# Design review: an antibody Fv against the FAD-binding domain of a dihydroorotate dehydrogenase subunit

The starting design is an antibody Fv set against the strands and loops of its target, the FR-type FAD-binding domain from the electron transfer subunit of a probable Methanocaldococcus jannaschii dihydroorotate dehydrogenase B (NAD(+)).

Target: EKPVICRIKEIIEESPTVKTFVVDKDFDFKPGQFAMLWLPGVDEKPFGFSSKNSFSVARVGEFTKKMHELKEGDIIGVRGPYGTYFEP

Starting design: VH: EVKLHQSGAELVNPGASVKISCKAPGYTSTIQIIEWVKQRPGHGLEWIGEIHINKGETNYNEKFKDKATFTADTSSNTAYMQLSSLTSDDSAVYYCAKIKIFYWGQGTTVTVSS VL: DIELTQSPSSMYASLGERVTITCKASQDISENLNWFQQKPGKSPKTLIYHSNVLEDGVPSRFSGSGSGQDYSLIISSLEFEDMGIYYCLQTKKTPYTFGGGTKLELK

In silico complex, binder last:
Amino acid sequence: EKPVICRIKEIIEESPTVKTFVVDKDFDFKPGQFAMLWLPGVDEKPFGFSSKNSFSVARVGEFTKKMHELKEGDIIGVRGPYGTYFEP
Amino acid sequence: EVKLHQSGAELVNPGASVKISCKAPGYTSTIQIIEWVKQRPGHGLEWIGEIHINKGETNYNEKFKDKATFTADTSSNTAYMQLSSLTSDDSAVYYCAKIKIFYWGQGTTVTVSS
Amino acid sequence: DIELTQSPSSMYASLGERVTITCKASQDISENLNWFQQKPGKSPKTLIYHSNVLEDGVPSRFSGSGSGQDYSLIISSLEFEDMGIYYCLQTKKTPYTFGGGTKLELK
Repeated sequence: EKPVICRIKEIIEESPTVKTFVVDKDFDFKPGQFAMLWLPGVDEKPFGFSSKNSFSVARVGEFTKKMHELKEGDIIGVRGPYGTYFEP
Repeated sequence: EVKLHQSGAELVNPGASVKISCKAPGYTSTIQIIEWVKQRPGHGLEWIGEIHINKGETNYNEKFKDKATFTADTSSNTAYMQLSSLTSDDSAVYYCAKIKIFYWGQGTTVTVSS
Repeated sequence: DIELTQSPSSMYASLGERVTITCKASQDISENLNWFQQKPGKSPKTLIYHSNVLEDGVPSRFSGSGSGQDYSLIISSLEFEDMGIYYCLQTKKTPYTFGGGTKLELK
């Protein structure tokens, strides 16, 4: 499955080690589902949705450190949503 | 989406300076880059450079390094471009923009009189 | 500096016609090519980014293609509201540079 190419619209610093990346495409996800975030030329890792168009990323390793170097307008790939979800 | 608001048109004398403002109200990003672009009839569009509002870091097109100076006021989320030693070649519409996320200001017309 | 050569510089086209505008970069820009439209007295409005990704709110009759150094903007069926000037813009590296523009007028 090919990733959807997205442009980062906004980066919100939630804490010194957590950033939320807002993208220019919406995804119809259910709570508990995840997406694979792709950094072209680097790698692809799973992250939960913070909203229909956002992902919160803690800086904990090499991939997430590179995610934290992204700027507004940078391109990432998104595949998903995947996984089981919570129902009330 | 964020809209950029620029200061009004300027009519200025040769040799003088002008300072154009660009405000991005309501923007909450921790990384904000404002680009400046010159547009003249017959000369197209030229990227002047950019400023990172929160850090004050700048990157100038070499063509404009002796013409334009960027500053910012983080408390008001406002970027500024000063143009110095004005000549008729500086008469143009100047835009501020968030180019890579495609927001543009309304433009500021600078006219250098004789 | 990366030079963008845009063709044609102007053209006339009829409603419903397929329109193609090209942009050639002086070096590989790895799909960091954007297309925008500007109407007289108005700010630029982006149509396509990353060579072929349609901006939200832009009609599906607009599309982009290309890679490396060669890129195209296509309007599949021209409408009256599509009149204006079209520019390509590379954002691969600073200084960002613009094509010379294509003025699109109704025949």

Numbering is sequential along each chain. Binder residues are marked VH or VL, and unmarked residues belong to the target.

CDR-H1 lies along Glu10 to Glu13, with VH Thr30 pairing backbone to backbone with Ile11. In CDR-H3, VH Lys98 and VH Lys100 form salt bridges with Glu72 and Asp74, while VH Ile101 rests on Lys9 and Glu72. VH Phe102, VL Glu55 and the framework residue VL Tyr49 surround Arg7.

All structures and all changes in binding here are computed, and none has been checked by experiment. Each round mutates the best design so far, the incumbent, and is compared with it.

## Round 1: VH 28

Mutating VH threonine 28 to arginine leaves predicted binding about the same. A hydrogen bond to Glu10 becomes a salt bridge, and the longer side chain reaches Ile12. An exposed ion pair may be worth little more than the bond it replaces. The starting design stays.

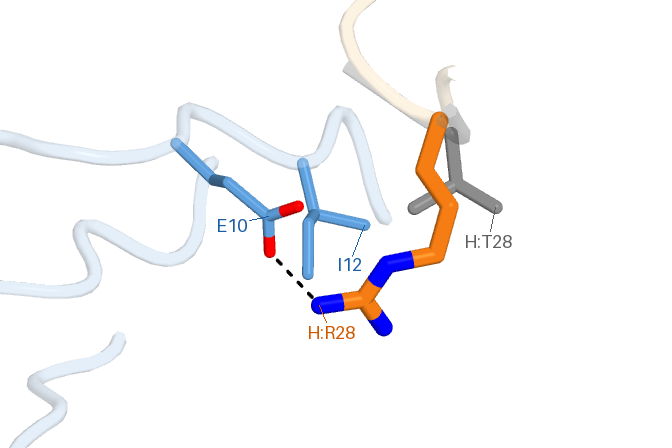
VH threonine 28 to arginine near Glu10 and Ile12, with the old side chain gray, the new one orange and target residues blue. Only one of the repeated predictions is pictured each time, with dashes for its possible hydrogen bonds; the description keeps to bonds found in a majority of the models.

## Round 2: VH 28, 31 and 101

With VH threonine 28 to arginine, VH isoleucine 31 to glutamate and VH isoleucine 101 to leucine, predicted binding is stronger. VH Glu31 gives up the isoleucine's contact with Lys71 to lie on Ile11 and pair with Lys19, despite the like charge of nearby Glu13. VH Leu101 extends its packing to Gly73, and VH Arg28 rests on Ile12. No single mutation can be credited, and all three enter the new incumbent.

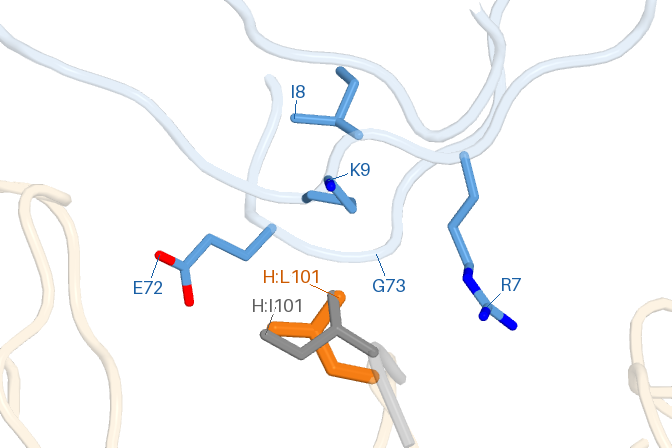
VH isoleucine 101 to leucine, with Arg7, Lys9, Glu72 and Gly73.

## Round 3: VH 30 and VL 49

VH threonine 30 to isoleucine plus VL tyrosine 49 to asparagine underperforms in silico. No reliable pose emerges, so only the old contacts offer clues. The threonine hydrogen-bonds to the backbone of Ile11 and Glu13, and isoleucine lacks its hydroxyl. Asparagine also removes the ring that covers Ile75. Neither mutation is kept.

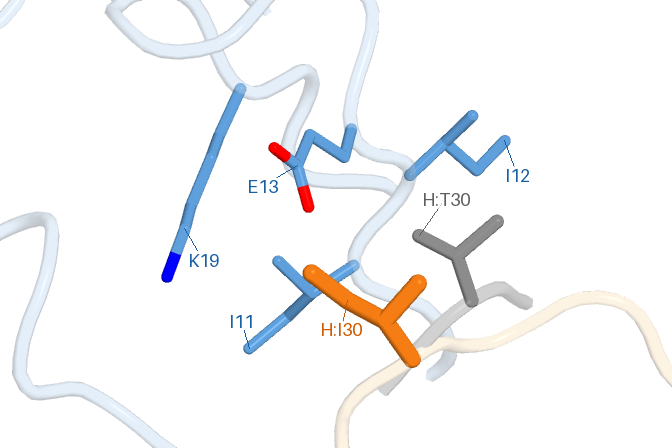
VH threonine 30 to isoleucine, with Ile11, Ile12, Glu13 and Lys19.

## Round 4: VH 102

Changing VH phenylalanine 102 to glycine makes predicted binding stronger. The ring's packing on Arg7 is lost, but the backbones of VH Lys100 and VH Leu101 now hydrogen-bond to that arginine, and VH Tyr27 bonds to Glu72. Extra room or flexibility probably lets the loop settle around Arg7. The glycine joins the incumbent.

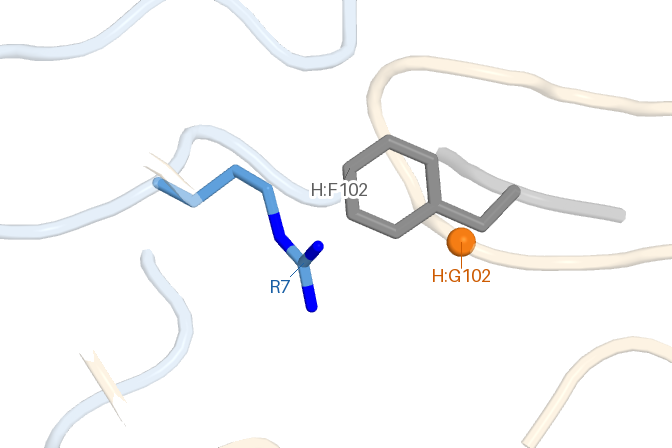
VH phenylalanine 102 to glycine, beside Arg7.

## Round 5: VH 102

VH glycine 102 to tryptophan underperforms in silico and is discarded. The indole lies against Arg7, while the backbone bond from VH Leu101 disappears. As with phenylalanine, a ring here seems to cost more in backbone bonding than it returns in packing.

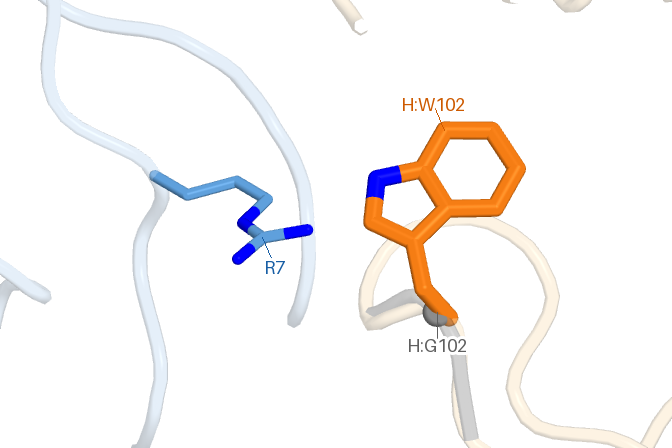
VH glycine 102 to tryptophan, beside Arg7.

## Round 6: VH 29 and VL 49

After VH serine 29 to arginine and VL tyrosine 49 to leucine, predicted binding is much weaker. The serine's bonds to Glu72 and the Ile11 backbone vanish, and CDR-H1 slips register: VH Arg29 pairs with the Glu13 backbone, and VH Glu31 replaces VH Thr30 opposite Ile11. VL Leu49 keeps Arg7 but loses Ile75, Asp24 and Lys25. Either disruption could matter, and the incumbent stands.

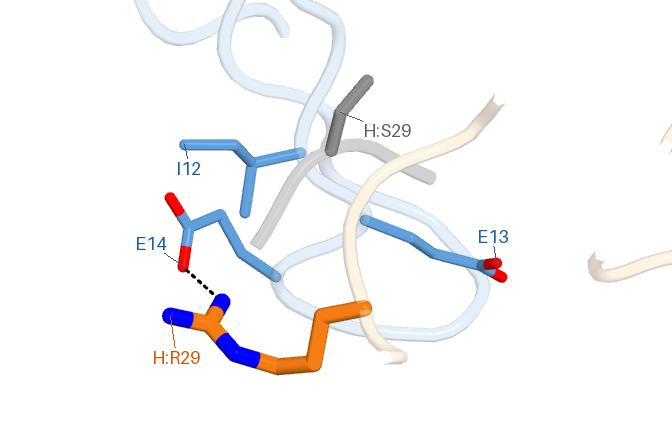
VH serine 29 to arginine near Ile12, Glu13 and Glu14, with the old binder laid onto the new pose.

## Round 7: VH 32 and 100

Pairing VH glutamine 32 to methionine with VH lysine 100 to asparagine gives weaker predicted binding. VH 32 only grazes Glu72 in either form. Neutral VH Asn100 keeps the Arg7 and Gly73 contacts but forfeits the Asp74 salt bridge, the likelier cost. VH Leu101 also loses its bond to Arg7. Both mutations are dropped.

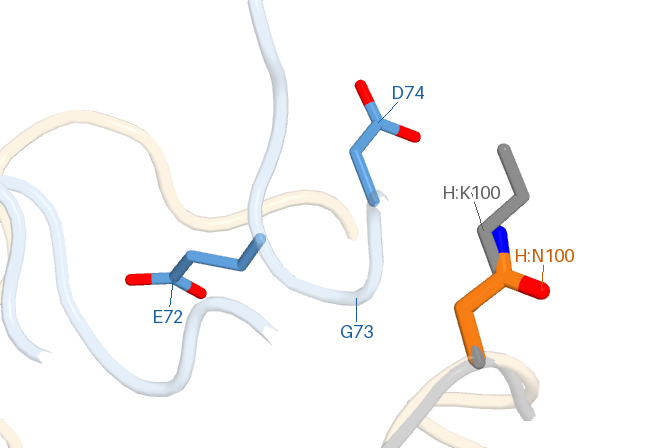
VH lysine 100 to asparagine, with Glu72, Gly73 and Asp74.

## Round 8: VH 31, VH 101 and VL 49

The combination of VH glutamate 31 to aspartate, VH leucine 101 to asparagine and VL tyrosine 49 to valine underperforms badly in silico. The shorter acid misses Lys19. VH Asn101 bonds to the Ile8 backbone but abandons the leucine's packing on Arg7, Lys9, Glu72 and Gly73, and VL Val49 makes no lasting contact. So much lost packing plausibly explains the drop, and nothing is retained.

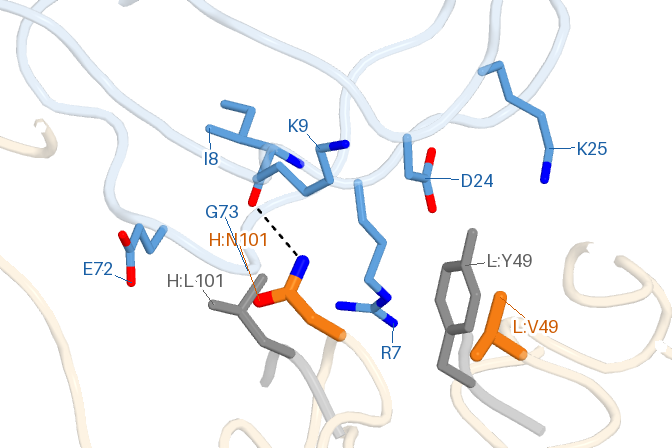
VH leucine 101 to asparagine and VL tyrosine 49 to valine, with Arg7, Ile8, Lys9, Asp24, Lys25 and Glu72.

## Round 9: VH 28

VH arginine 28 to lysine makes no real difference to predicted binding. Both side chains only brush Glu10 and Ile12, which suggests a peripheral position. The arginine remains.

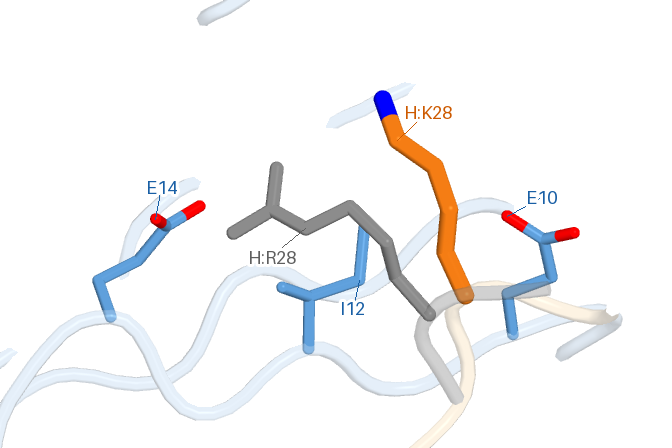
VH arginine 28 to lysine, with Glu10, Ile12 and Glu14.

## Round 10: VH 98 and 101

Predicted binding is far weaker with VH lysine 98 to arginine and VH leucine 101 to aspartate. The complex cannot be placed with confidence. Aspartate would put an acid beside Glu72 where leucine packs, and arginine may not reproduce the lysine's salt bridge to that residue. The incumbent is unchanged.

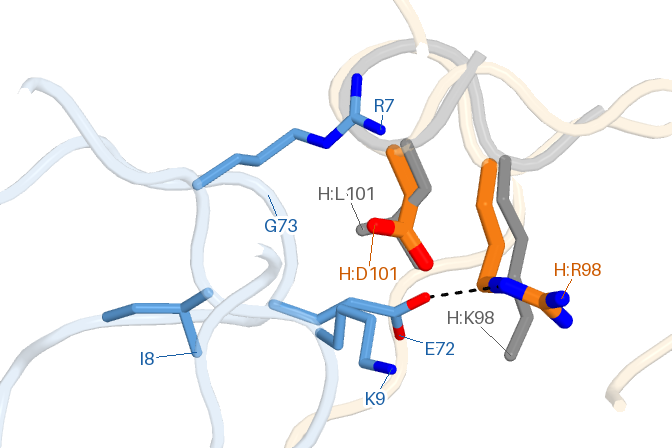
VH leucine 101 to aspartate and VH lysine 98 to arginine, with Arg7, Lys9, Glu72 and Gly73.

## Round 11: VH 31 and VL 53

VH glutamate 31 to aspartate with VL valine 53 to isoleucine performs on a par with the incumbent in silico. The Lys19 salt bridge goes, but VL Ile53 packs on Ile5, and VH Ile33 and VH His52 reach Lys71. The bridge may be dispensable, or the new packing may offset its loss. Neither mutation is adopted.

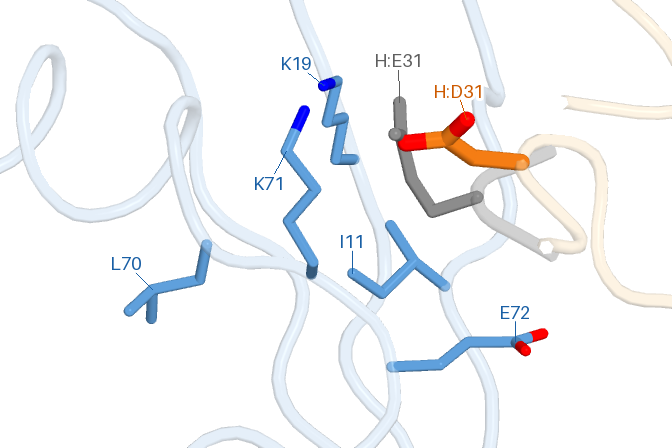
VH glutamate 31 to aspartate, with Ile11, Lys19, Lys71 and Glu72.

## Round 12: VH 27 and 101

VH tyrosine 27 to serine and VH leucine 101 to isoleucine together leave predicted binding level. The serine loses the bond to Glu72 and scarcely reaches Glu10. The isoleucine packs only on Glu72 but preserves its backbone bond to Arg7. The thinner contacts do not explain the tie, though both positions appear to allow some latitude. The incumbent holds.

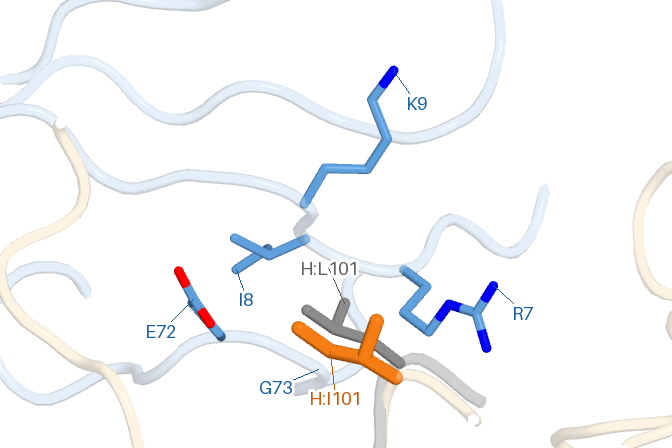
VH leucine 101 to isoleucine, with Arg7, Lys9, Glu72 and Gly73.

## Round 13: VL 55

On its own, VL glutamate 55 to threonine makes predicted binding weaker. The glutamate forms a salt bridge with Arg7, whereas the short, neutral threonine has no stable partner on the target. This points to the value of that charge pair, and the glutamate stays.

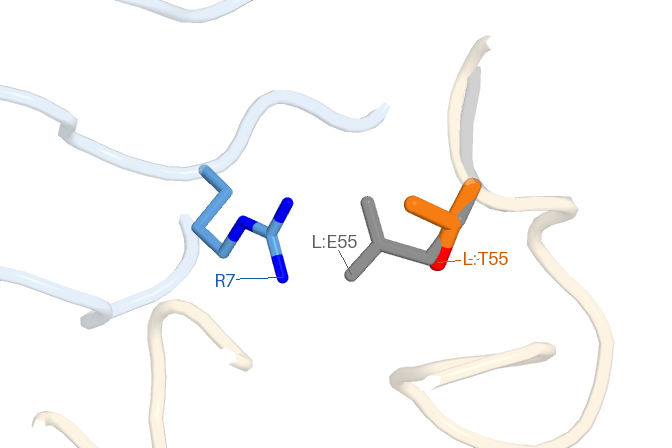
VL glutamate 55 to threonine, beside Arg7.

## Round 14: VH 28 and VL 49

A design carrying VH arginine 28 to tyrosine and VL tyrosine 49 to leucine underperforms by a wide margin in silico. Its pose is too uncertain to read. Since VH 28 has tolerated other changes, suspicion falls on removing the VL ring from Arg7 and Ile75, although a bulky VH Tyr28 could contribute. Both are set aside.

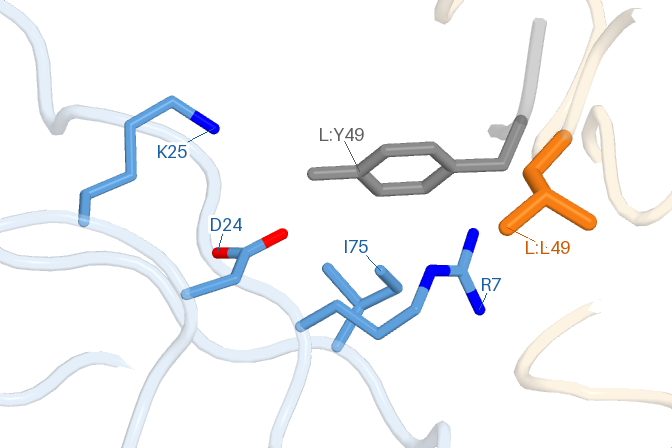
VL tyrosine 49 to leucine, with Arg7, Asp24, Lys25 and Ile75.

## Round 15: VH 99 and VL 49

With VH isoleucine 99 to leucine and VL tyrosine 49 to phenylalanine, predicted binding is much stronger. VL Phe49 still covers Arg7 and Ile75 while shedding the hydrogen bonds to Asp24 and Lys25, so the ring seems to matter more than the hydroxyl. VH 99 has no persistent target contact before or after and may act through loop shape. VH Ile33 gains packing on Lys71 and a backbone bond to Glu72. The pair is carried forward, with the credit unresolved.

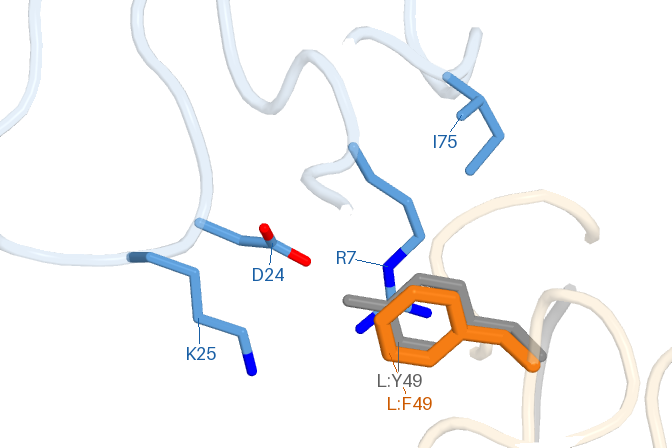
VL tyrosine 49 to phenylalanine, with Arg7, Asp24, Lys25 and Ile75.

## Round 16: VH 31 and VL 49

VH glutamate 31 to asparagine plus VL phenylalanine 49 to tyrosine underperforms in silico. VH Asn31 stays on Ile11 and escapes the repulsion from Glu13, but loses the Lys19 bridge. The tyrosine restores the bonds to Asp24 and Lys25, yet VH Lys98 loses its bridge to Glu72 and VH Ile33 its bond there. The hydroxyl may hold the Fv in a less favorable pose, but its effect is not isolated. Neither change survives.

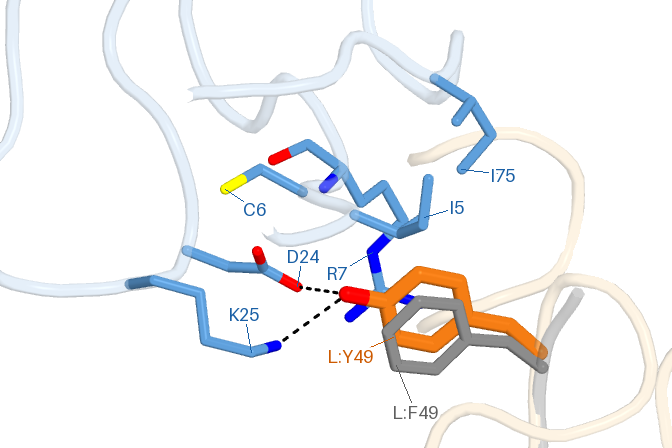
VL phenylalanine 49 to tyrosine, with Arg7, Asp24, Lys25 and Ile75.

## Round 17: VH 31, 32 and 101

Combining VH glutamate 31 to arginine, VH glutamine 32 to tyrosine and VH leucine 101 to isoleucine yields far weaker predicted binding. No dependable pose is found. Isoleucine at VH 101 has been tolerated before, so a positive charge facing Lys19 or added bulk at VH 32 is the more likely cause. All three are rejected.

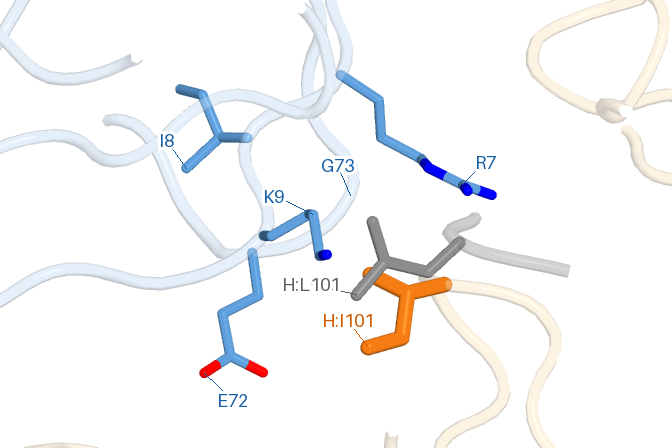
VH leucine 101 to isoleucine, with Arg7, Lys9, Glu72 and Gly73.

## The resulting design

The best design comes from round 15. It differs from the start by VH Arg28, VH Glu31, VH Leu99, VH Leu101, VH Gly102 and VL Phe49. Its predicted binding is far stronger than the starting design's, and its interface is modelled with confidence.

Final design: VH: EVKLHQSGAELVNPGASVKISCKAPGYRSTEQIIEWVKQRPGHGLEWIGEIHINKGETNYNEKFKDKATFTADTSSNTAYMQLSSLTSDDSAVYYCAKLKLGYWGQGTTVTVSS VL: DIELTQSPSSMYASLGERVTITCKASQDISENLNWFQQKPGKSPKTLIFHSNVLEDGVPSRFSGSGSGQDYSLIISSLEFEDMGIYYCLQTKKTPYTFGGGTKLELK

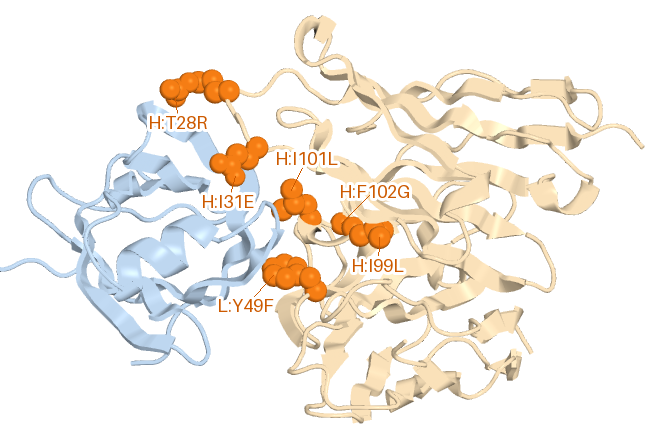
The whole final complex, with the target pale blue, the binder pale orange and side chains that differ from the start as orange spheres.

## What this target wants

The predictions favor a binder organized around Arg7, with an acid at VL 55, glycine at VH 102 to let the CDR-H3 backbone bond to it, and an aromatic ring at VL 49 spanning it and Ile75. Phenylalanine is the preferred ring, alongside leucine at VH 99. Every design without a ring at VL 49 fares worse, though each carries other mutations.

Toward Glu72 and Asp74, the models favor lysines at VH 98 and VH 100, with leucine or isoleucine at VH 101. Along the Ile11 strand, they favor small hydroxyl side chains at VH 29 and VH 30, and glutamate at VH 31 facing Lys19, although aspartate is tolerated with VL Ile53. VH 27 and VH 28 appear more forgiving.

The clearest things to avoid are rings at VH 102 and loss of the acid at VL 55. Evidence from combined mutations also argues against polar residues at VH 101, a neutral VH 100, bulk at VH 29 and a positive charge at VH 31.